User: The target is a Retrotransposon Copia-like N-terminal domain-containing protein from Phaseoleae, perhaps one domain of it, and the binder is a nanobody. Residues are numbered sequentially along each chain as shown.
Target sequence: MASLGPILPISGTPTITTEKLNGKNYLSWAASMELWFLGQGYHNHLEMEDPEGSDESRAKWKKLDFQLCVVLWQSVETGILGTLRAFKTCYSFWKKAQNIYANDI
Starting nanobody sequence: QVQLVESGGGLVQAGGSLRLSCTASGRTSSIVTMAWFRQAPGKEREFLATVIWDDGSTYYMDSVKGRFTISRDKGKNTVYLQMDSLKPEDTAVYYCTALALYGGLRRYWGQGTQVTVSS

The predicted pose of the binder on its target:
């Protein structure tokens, strides 16, 4: 299985395995990644670029956000990563992937 | 573009059960998942459980696993949350949500239904 697996969850959450984003499977990929973020307690990293708060809390957010963004980078096929690697926050990556690969027709 | 109406909330004694329902309308063909969240007073919203709309697969947070069951009736565009062995700590506003594709992937929220568990 060449998908996300194993993306080992933080303790207590199940492993979610899906095929890497390949230009034809956006909906399946997005549902699985959104669920993974929900299960880890980090869904707000897909909803906002930068939180309000103290300089310290914002710095902790940004460090975690970059670590989560690496998970997103690893979840896409290598050819697609070339297109998306410029997006170094979860929010920007998520929105760009949606803009390019979502098919709602 | 997706409208969600929850029902089934109310007051229940600890140890009791409630079944919440949520019916989707509008552009329901774009629904990818449906999920339940809750928010207790003074706390952040908490994700509880989700169902994948197409195949019925479910996922639960550890806090509710074994006590809550999510299910769906695709023909009625309805998701359910069966809540058993309720505790005072489960007191919250419960929100139905749908993850749907409409110009982009977006989570739609219901208005919420109050569940109060008395000791």
């Amino acid at each position: 299985m060449a998908s996300l697996g194993p993306i080992l969850p933080i303790s207590g959450t199940p492993t979610i395995t899906t095929e890497k984003l390949n230009g034809k499977n956006y909906l399946s990929w997005a549902a699985s990644m959104e669920l993974w973020f929900l299960g880890q307690g980090y869904h707000n990293h897909l909803e906002m670029e930068d939180p309000e708060g103290s300089d310290e809390s914002r710095a902790k957010w940004k460090k975690l956000d970059f670590q989560l963004c690496v998970v997103l980078w690893q979840s896409v096929e290598t050819g697609i990563l070339g297109t998306l690697r410029a997006f170094k926050t979860c929010y920007s990556f998520w929105k760009k992937a949606q803009n390019i690969y979502a098919n709602d027709i | 573009q997706v409208q969600l109406v929850e029902s089934g909330g109310g007051l229940v004694q600890a140890g009791g059960s409630l079944r919440l329902s949520c019916t989707a309308s509008g552009r329901t063909s774009s629904i990818v998942t449906m999920a339940w969240f809750r928010q207790a007073p003074g706390k952040e919203r908490e994700f509880l459980a989700t169902v994948i709309w197409d195949d019925g697969s479910t996922y639960y947070m550890d806090s509710v696993k074994g006590r809550f069951t999510i299910s769906r009736d695709k023909g009625k565009n309805t998701v359910y949350l069966q809540m058993d062995s309720l505790k005072p700590e489960d007191t919250a506003v419960y929100y139905c949500t749908a993850l749907a594709l409409y110009g982009g992937l977006r989570r739609y929220w219901g208005q919420g239904t109050q569940v109060t568990v008395s000791s």
The structures and outcomes discussed here are a structural model's predictions: likely, but not verified by any measurement. The first change is Leu105Pro, in the nanobody's CDR3. Is it predicted to be deleterious to binding of the target?

Expert: Yes, deleterious by prediction, and by a wide margin, so the working design stays as the starting nanobody. There, the binder's Leu105 packs against the target's Ala30, and its backbone hydrogen-bonds to the target's Gln98. With Pro105 the model finds no reliable placement on the target. Proline's ring stiffens the backbone, which probably disturbs this stretch of the loop.

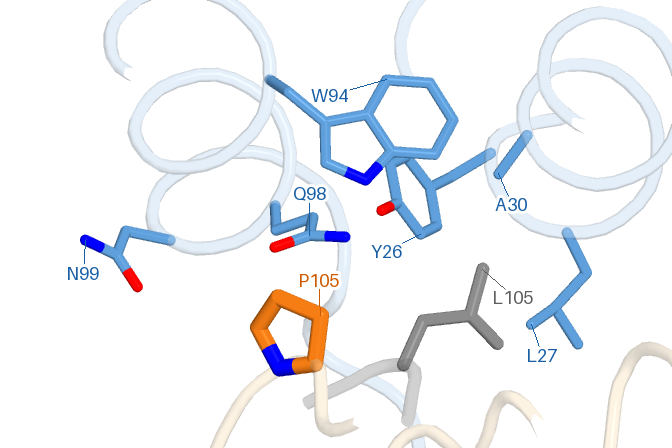
Leu105Pro in the binder, with the old side chain in gray, the new one in orange, and target residues including Tyr26, Ala30 and Gln98 in blue. The close-ups each come from a single predicted structure, whose polar contacts are dashed; the text goes by what most predictions agree on, which may be fewer bonds.

User: Next is Arg107His, also in CDR3. Is it correct to say that this variant is predicted to outperform the working design in binding the target?

Expert: Incorrect; it is predicted to fall far short, and Arg107 stays. In the working design Arg107 forms a salt bridge with the target's Glu34. The histidine variant has no dependable modelled pose. Histidine is smaller than arginine and mostly uncharged at neutral pH, so the likely cost is a weakened attraction to that acidic residue.

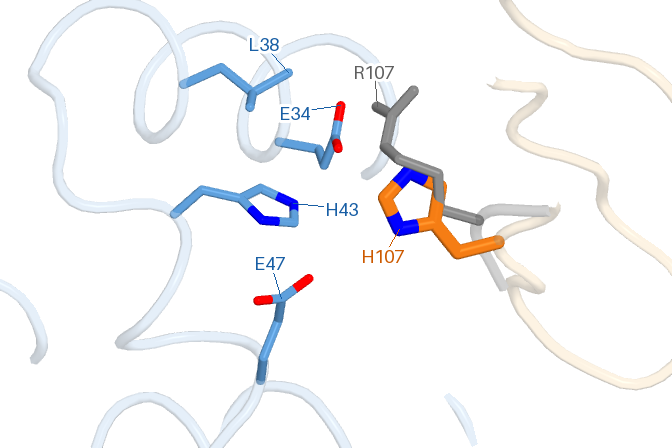
Arg107His laid onto the earlier design's pose, near the target's Glu34, Leu38 and His43.

User: Now two changes together: Tyr59Val in CDR2 and Leu99Lys in CDR3. Assuming the variant were built, would it be expected to beat the working design?

Expert: Probably not; the prediction puts it far behind, and neither change is kept. Before, Tyr59 packs against the target's Pro14, Leu35 and Gly39, while Leu99 packs against Glu34. The model can't place the double variant with any certainty. Valine is smaller than tyrosine, and lysine puts a charge where a greasy side chain sat. Either could contribute, but the pair doesn't show which matters more.

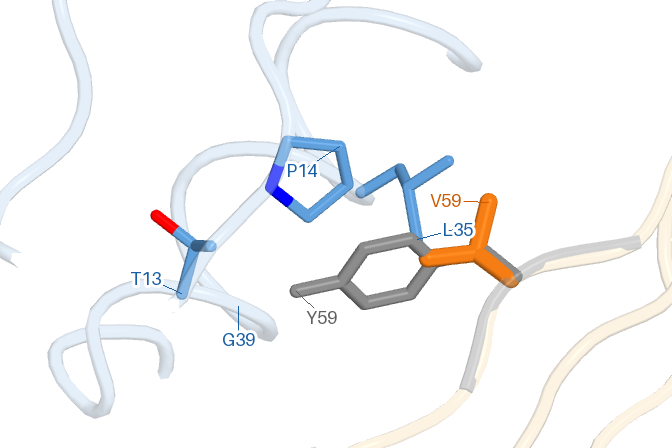
Tyr59Val laid onto the earlier design's pose, with the target's Pro14, Leu35 and Gly39.

User: Two CDR3 changes next, Leu99Arg with Leu101Glu. Would ordering that variant give me a better predicted binder than I have now?

Expert: No, a much worse one by prediction, so both leucines remain. Leu99 packs on the target's Glu34 and Leu101 on its Leu27. With both replaced, no trustworthy pose emerges. Glutamate brings a negative charge to a spot that faced a greasy leucine, a plausible source of trouble, though the arginine came along with it and the two effects can't be separated.

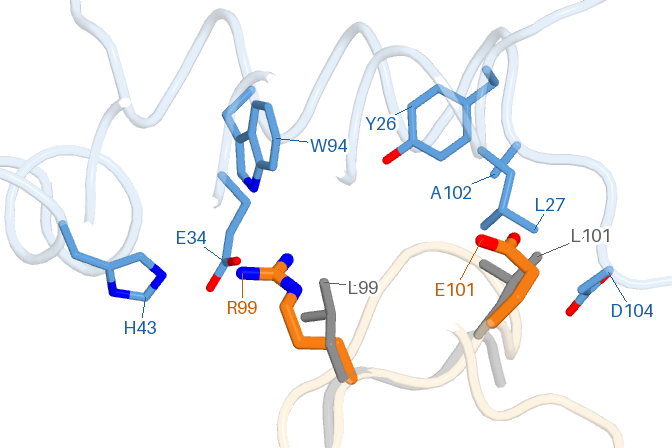
Leu99Arg and Leu101Glu laid onto the earlier design's pose, with the target's Leu27, Glu34 and Asp104 among the residues drawn.

User: What about Tyr59Leu in CDR2 together with Gly103Phe in CDR3? Is that pair predicted to be deleterious to binding?

Expert: Yes, it is predicted to be worse, though not as drastically as the earlier variants. The working design is unchanged. Tyr59 has its packing against the target's Pro14, Leu35 and Gly39, whereas Gly103 only just reaches Asp104. The variant's pose is too uncertain to show what Leu59 or Phe103 would touch, so the contacts don't explain the loss or assign it to either change.

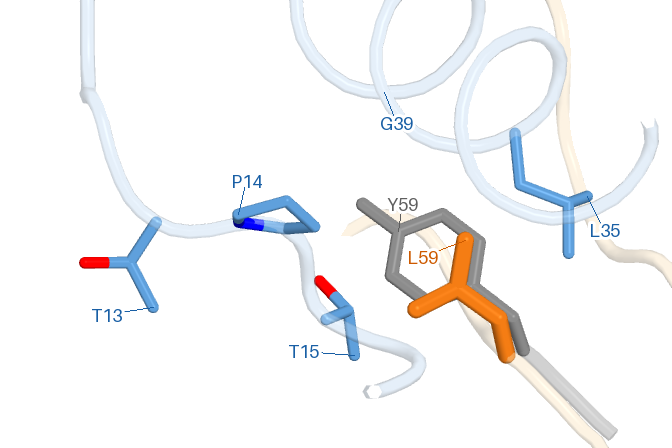
Tyr59Leu in the binder, near the target's Pro14, Leu35 and Gly39.

User: Then Gly103Thr and Leu105His, both in CDR3. Is it correct to say this variant is predicted to outperform the working design?

Expert: Incorrect; it is predicted to do far worse, and both changes are dropped. Gly103 had little contact to lose, but Leu105 packs against the target's Ala30 and holds the backbone hydrogen bond to Gln98. The model gives no firm pose for the variant. Swapping greasy leucine for polar histidine beside an alanine is a likely handicap, although Gly103Thr may share the blame.

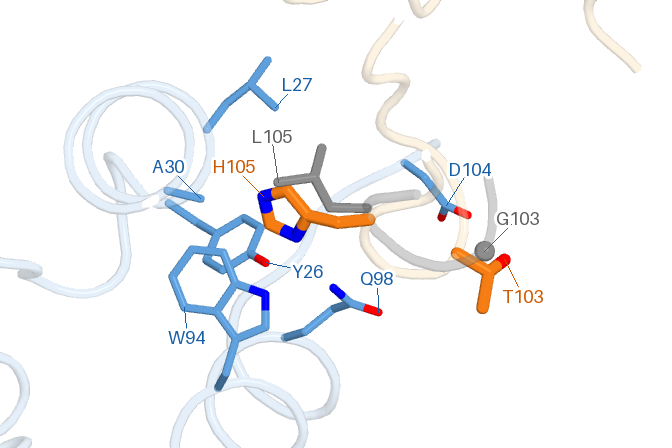
Leu105His and Gly103Thr laid onto the earlier design's pose, with the target's Ala30, Gln98 and Asp104 among the residues drawn.

User: Two CDR2 changes now: Thr50Ser and Tyr59Lys. Assuming the variant were built, would it be expected to beat the working design?

Expert: Most likely, yes; it is predicted to be better, and both changes are carried forward. Oddly, the new side chains do little themselves. Ser50 only brushes the target's Leu35, where Thr50 had packed, and Lys59 gives up tyrosine's contacts for a light touch on Ile16. But the binder shifts: Leu99 now also packs on Ala31, and Arg107 and Trp109 pack on Leu38, while Phe47 loses Leu38. The gain seems to come from this resettling, and the two changes can't be credited separately.

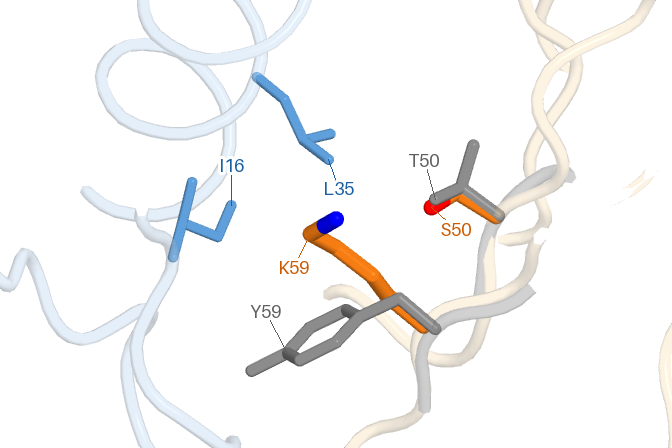
Tyr59Lys and Thr50Ser, with the old binder laid onto the new pose, near the target's Ile16 and Leu35.

User: With Ser50 and Lys59 in place, consider Gly103Lys plus Gly104Pro in CDR3. Would ordering that variant give me a better predicted binder than I have now?

Expert: No, an equivalent one by prediction, so the working design keeps both glycines. Those glycines lightly touch the target's Gln98. In the variant, Lys103 lies near Ala102 instead, and Pro104 stays by Gln98. Neighbouring Leu105 loses its packing on Tyr26. The two positions make only slight contacts before and after, which may be why the outcome barely moves.

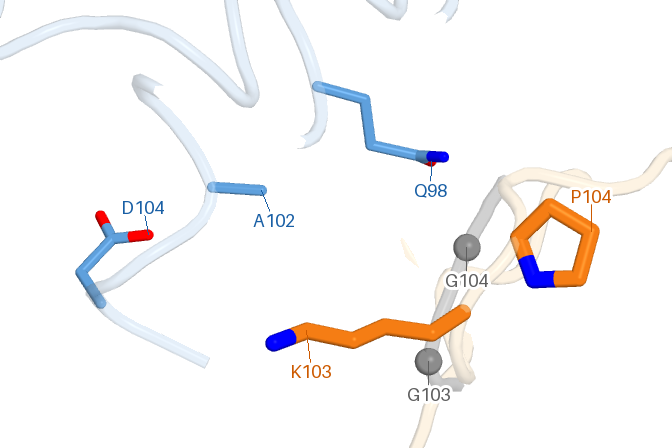
Gly103Lys and Gly104Pro in the binder, near the target's Gln98, Ala102 and Asp104.

User: Next, Gly104Asp with Leu105Pro, again in CDR3. Is this pair predicted to be deleterious to binding?

Expert: Yes, strongly so by prediction, and the working design stands. In its shifted pose Leu105 packs against the target's Tyr26, Ala30 and Trp94, and its backbone still bonds to Gln98. The variant has no pose worth trusting. The result agrees with the earlier test of Leu105Pro alone, and proline's stiffness is again the likely problem, though Asp104 could add to it.

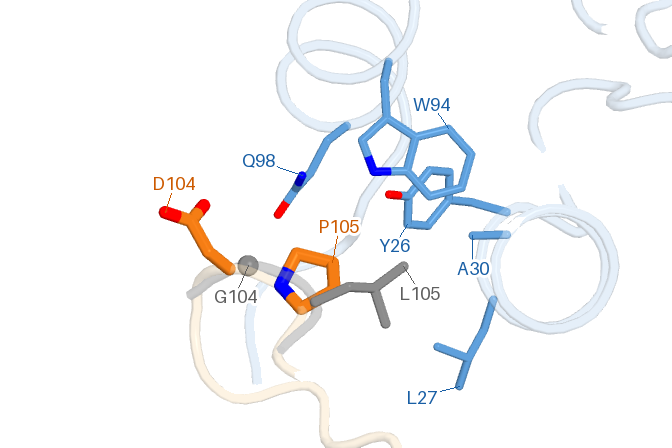
Leu105Pro and Gly104Asp laid onto the earlier design's pose, with the target's Tyr26, Ala30, Trp94 and Gln98.

User: Now Lys59Gln in CDR2 and Leu101Trp in CDR3. Is it correct to say this variant is predicted to outperform the working design?

Expert: Correct; it is predicted to be better, and both changes are carried forward. Leu101 had packed only on the target's Leu27. Trp101 packs on Leu27, Tyr26, Gln98, Ala102 and Ile105. Gln59 makes only light contact, near Ile16, Thr17 and Ser32. As the binder shifts, Val32 gains Ala31, Ala35 gains Leu35 and Ile52 gains Ser28, while Phe47 loses Leu35 and Leu105 loses Tyr26. Tryptophan's large aromatic surface plausibly helps, but the glutamine's share is unknown.

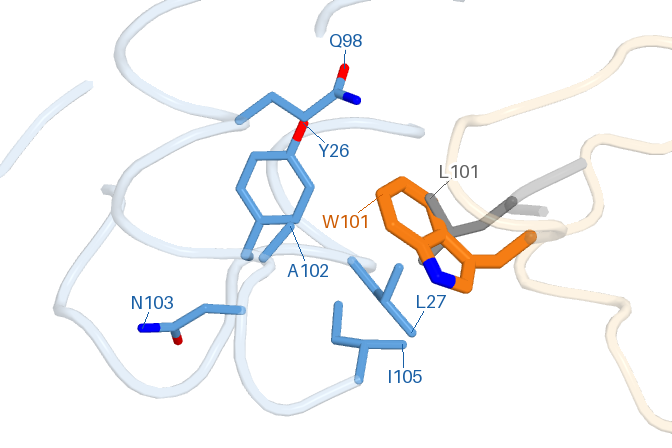
Leu101Trp in the binder, with the target's Tyr26, Leu27, Gln98, Ala102 and Ile105 among the residues drawn.

User: The working design now has Ser50, Gln59 and Trp101. Take Ala35Gln, in CDR1. Assuming the variant were built, would it be expected to beat the working design?

Expert: Probably not; it is predicted to fall a long way short, and Ala35 stays. The binder's Ala35 packs against the target's Leu35. With Gln35 the model reaches no convincing pose. Glutamine is both larger and more polar than alanine, so it probably fits poorly against a greasy leucine. Since this is the only change, the predicted loss belongs to it.

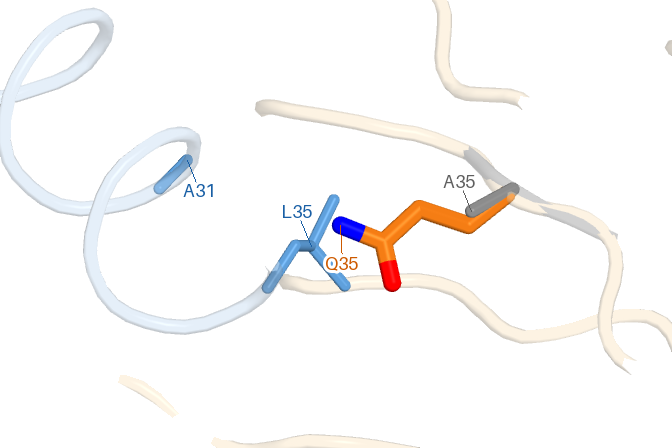
Ala35Gln laid onto the earlier design's pose, with the target's Ala31 and Leu35.

User: How about Thr33Tyr in CDR1 with Gly104Phe in CDR3? Would ordering that variant give me a better predicted binder than I have now?

Expert: No, a worse one by prediction, and neither change is kept. Tyr33 looks good in isolation: it hydrogen-bonds to the target's Glu34 and packs on Leu35, where Thr33 had packed on Ala31. Phe104 merely grazes Gln98, as the glycine did. But the pose shifts. Phe47 gains Pro14 and Leu35 and Gln59 gains Pro14, while Val32 loses Ala31, and both Ala35 and Phe37 lose Leu35. The new contacts apparently don't repay the lost ones.

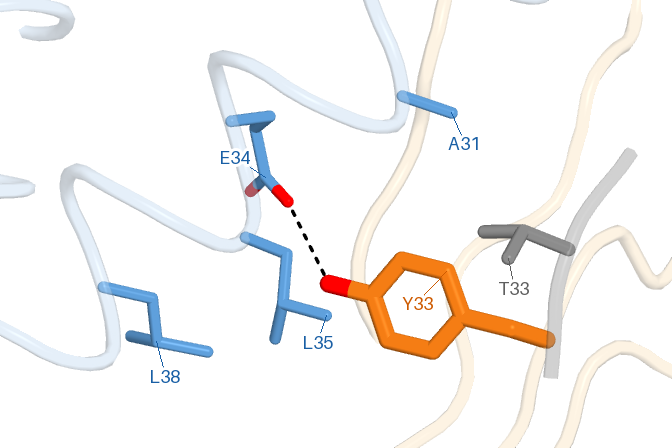
Thr33Tyr in the binder, near the target's Ala31, Glu34, Leu35 and Leu38.

User: Then Val32Thr in CDR1 and Arg107Leu in CDR3. Is that pair predicted to be deleterious to binding?

Expert: Yes, and severely, by prediction; the working design is unchanged. Val32 packs on the target's Leu27 and Ala31. Arg107 has its salt bridge with Glu34, plus a hydrogen bond to and packing against His43. The variant can't be placed reliably. Leucine has no charge to pair with Glu34, a likely cause that fits the earlier loss with histidine, though Val32Thr may contribute.

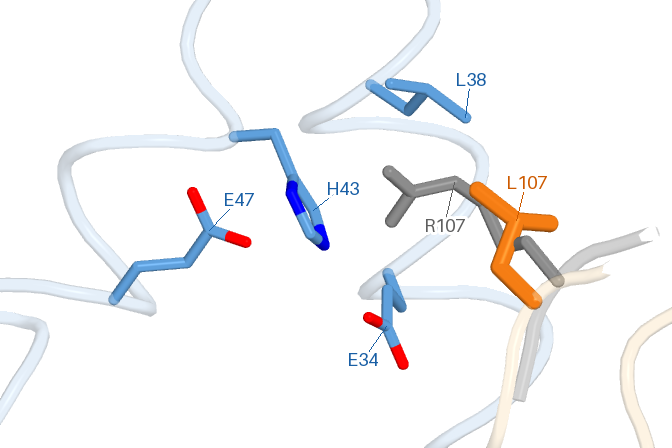
Arg107Leu in the binder, near the target's Glu34, Leu38 and His43.

User: A single change in CDR2 next, Thr58Ile. Is it correct to say this variant is predicted to outperform the working design?

Expert: Incorrect; predicted performance is on par, so Thr58 is retained. Thr58 sits close to the target's Thr17 without gripping it. In the variant, the backbone of Ile58 hydrogen-bonds to Thr17. The isoleucine side chain itself gains no contact, which may be why the change adds so little.

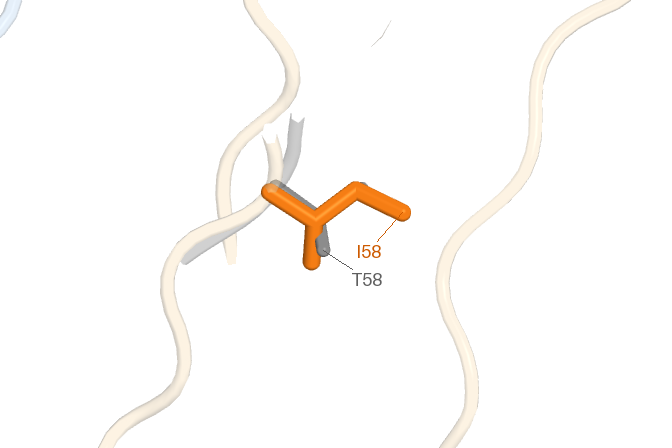
Thr58Ile in the binder, with no target residue close enough to be drawn.

User: Now Gln59Leu in CDR2 plus Leu105Lys in CDR3. Assuming the variant were built, would it be expected to beat the working design?

Expert: Probably not; it is predicted to trail badly, and both changes are discarded. Gln59 lies lightly against the target's Ile16, Thr17 and Ser32, and Leu105 packs on Ala30 and Ala31. No solid pose is predicted for the variant. A charged lysine is a poor match for two small greasy alanines, which probably hurts, but Gln59Leu can't be cleared.

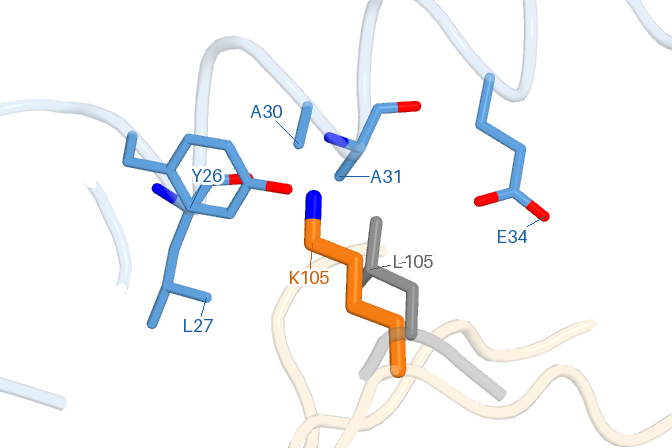
Leu105Lys laid onto the earlier design's pose, with the target's Ala30, Ala31 and Glu34 among the residues drawn.

User: Consider Trp101Tyr and Leu105Pro, both in CDR3. Would ordering that variant give me a better predicted binder than I have now?

Expert: No, a far worse one by prediction, and Trp101 and Leu105 both stay. Trp101 has its broad packing on the target's Tyr26, Leu27, Gln98, Ala102 and Ile105, while Leu105 covers Ala30 and Ala31. The model can't settle the variant on the target. Leu105Pro was damaging by itself in the starting nanobody, so it probably weighs heavily here, and the pair says little about Tyr101.

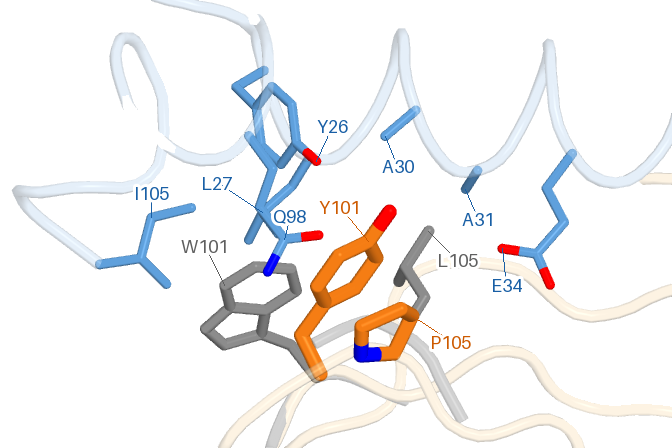
Trp101Tyr and Leu105Pro laid onto the earlier design's pose, with the target's Tyr26, Leu27, Ala30 and Ile105 among the residues drawn.

User: Next, Gly103Gln with Leu105Phe in CDR3. Is this pair predicted to be deleterious to binding?

Expert: Yes, predicted to be plainly worse, so the working design holds. Phe105 packs on the target's Tyr26, Leu27 and Ala30, where Leu105 had Ala30 and Ala31. Gln103 finds no lasting contact. Elsewhere Phe47 gains Leu35, but Val32 loses Ala31, Ala35 loses Leu35 and Ile52 loses Ser28. Phenylalanine's extra bulk may be what unsettles these neighbours, though Gln103 changed too.

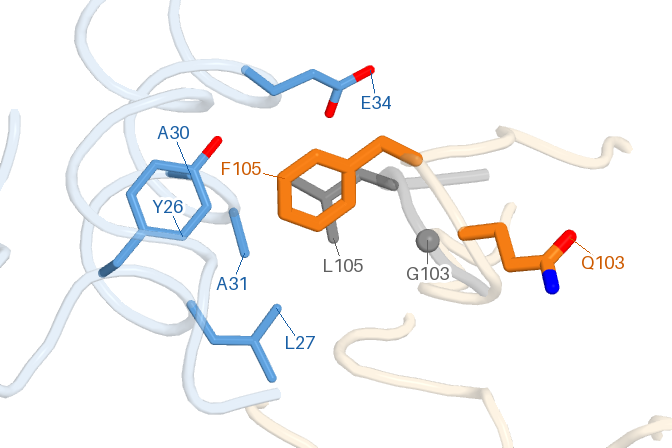
Leu105Phe and Gly103Gln in the binder, with the target's Tyr26, Leu27, Ala30 and Ala31 among the residues drawn.

User: Gly103Lys comes up again, this time without a change at 104. Is it correct to say this variant is predicted to outperform the working design?

Expert: Correct; it is predicted to be better, and Lys103 is carried forward. The contacts don't really explain why. Lys103 touches the target's Gln98 as lightly as the glycine did. The pose shifts so that Phe47 packs on Pro14 and Leu35, while Val32 loses Ala31, Ala35 loses Leu35 and Ile52 loses Ser28. Those same three losses accompany the poorer Gln103 and Phe105 pair, so contacts alone don't decide the outcome.

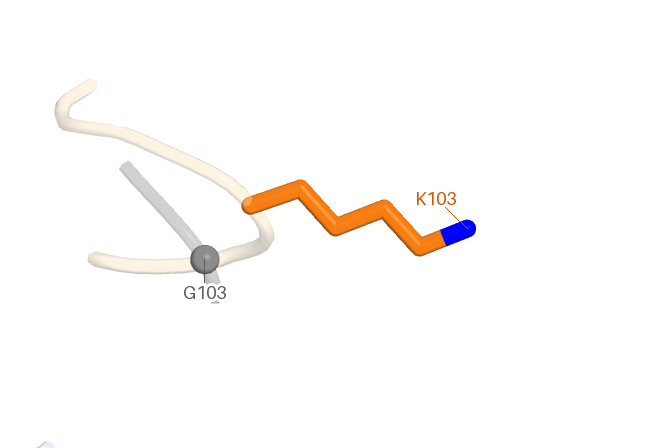
Gly103Lys in the binder, with no target residue close enough to be drawn.

User: With Lys103 added, take Leu99Phe and Leu105Phe, both in CDR3. Assuming the variant were built, would it be expected to beat the working design?

Expert: Probably not; it is predicted to be far worse, and both leucines stay. Yet its contacts look healthy. Phe99 keeps Leu99's packing on the target's Ala31 and Glu34, and Phe105 adds Tyr26 and Leu27 to Ala30. Two larger aromatic side chains may crowd the loop, but that is a guess the contacts neither confirm nor exclude.

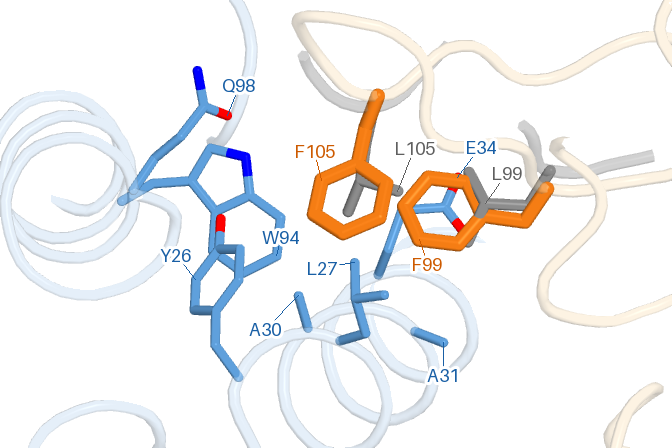
Leu105Phe and Leu99Phe in the binder, with the target's Tyr26, Leu27, Ala31 and Glu34 among the residues drawn.

User: Which design is the overall best, then?

Expert: The working design as it now stands: the starting nanobody with Thr50Ser, Tyr59Gln, Leu101Trp and Gly103Lys. It is predicted to be far better than the start, with a confidently modelled interface. In it, the side chain of Gln59 hydrogen-bonds to the backbone of the target's Thr15 and packs on Pro14.
Final nanobody sequence: QVQLVESGGGLVQAGGSLRLSCTASGRTSSIVTMAWFRQAPGKEREFLASVIWDDGSTQYMDSVKGRFTISRDKGKNTVYLQMDSLKPEDTAVYYCTALAWYKGLRRYWGQGTQVTVSS

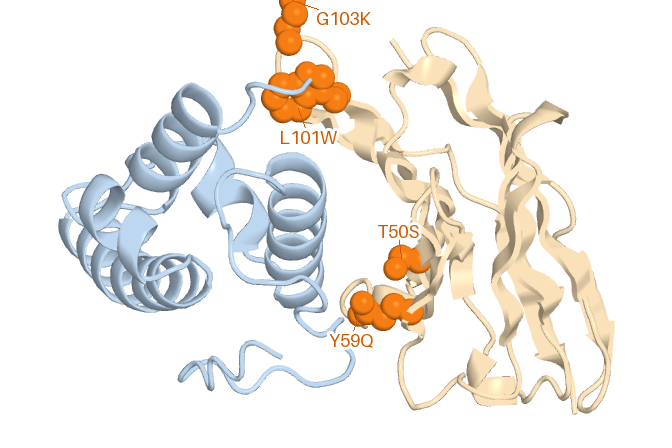
The whole final complex, with the target in pale blue, the binder in pale orange, and the changed side chains Ser50, Gln59, Trp101 and Lys103 as orange spheres.

User: What does this target want from a binder?

Expert: The predictions favor a greasy CDR3 surface with one well-placed positive charge. The charge is Arg107, facing the target's Glu34: histidine alone costs a lot, and leucine fails in a pair.

Leu105 should stay a leucine against Ala30. Proline is damaging even alone, and histidine, lysine and phenylalanine all lose in pairs. Leu99, against Ala31 and Glu34, is also best left alone, though lysine, arginine and phenylalanine were tried there only alongside other changes. Position 101 favors a large aromatic. Tryptophan spans Tyr26, Leu27, Gln98, Ala102 and Ile105 and arrives with a gain, while glutamate and tyrosine appear only in losing pairs.

In CDR1, keep position 35 small and greasy, since glutamine alone is costly. Val32 packs on Leu27 and is probably worth keeping, but threonine there was tested only with the loss of Arg107.

At 59, polar lysine and glutamine come with gains, and valine and leucine with losses, always in company. Ser50 is tied to one of those gains, so its own value is unknown. Lysine at 103 helps alone in the later design, for unclear reasons, while phenylalanine, threonine and glutamine there sit in losing pairs. Gly104 has shown no benefit from changing, and position 58 tolerates isoleucine without gain.

Above all, avoid proline at 105, loss of the charge at 107, and bulk or polarity at 35. Nor should added contacts be taken as proof of improvement: Tyr33 and Phe105 both gain some in variants predicted to be worse.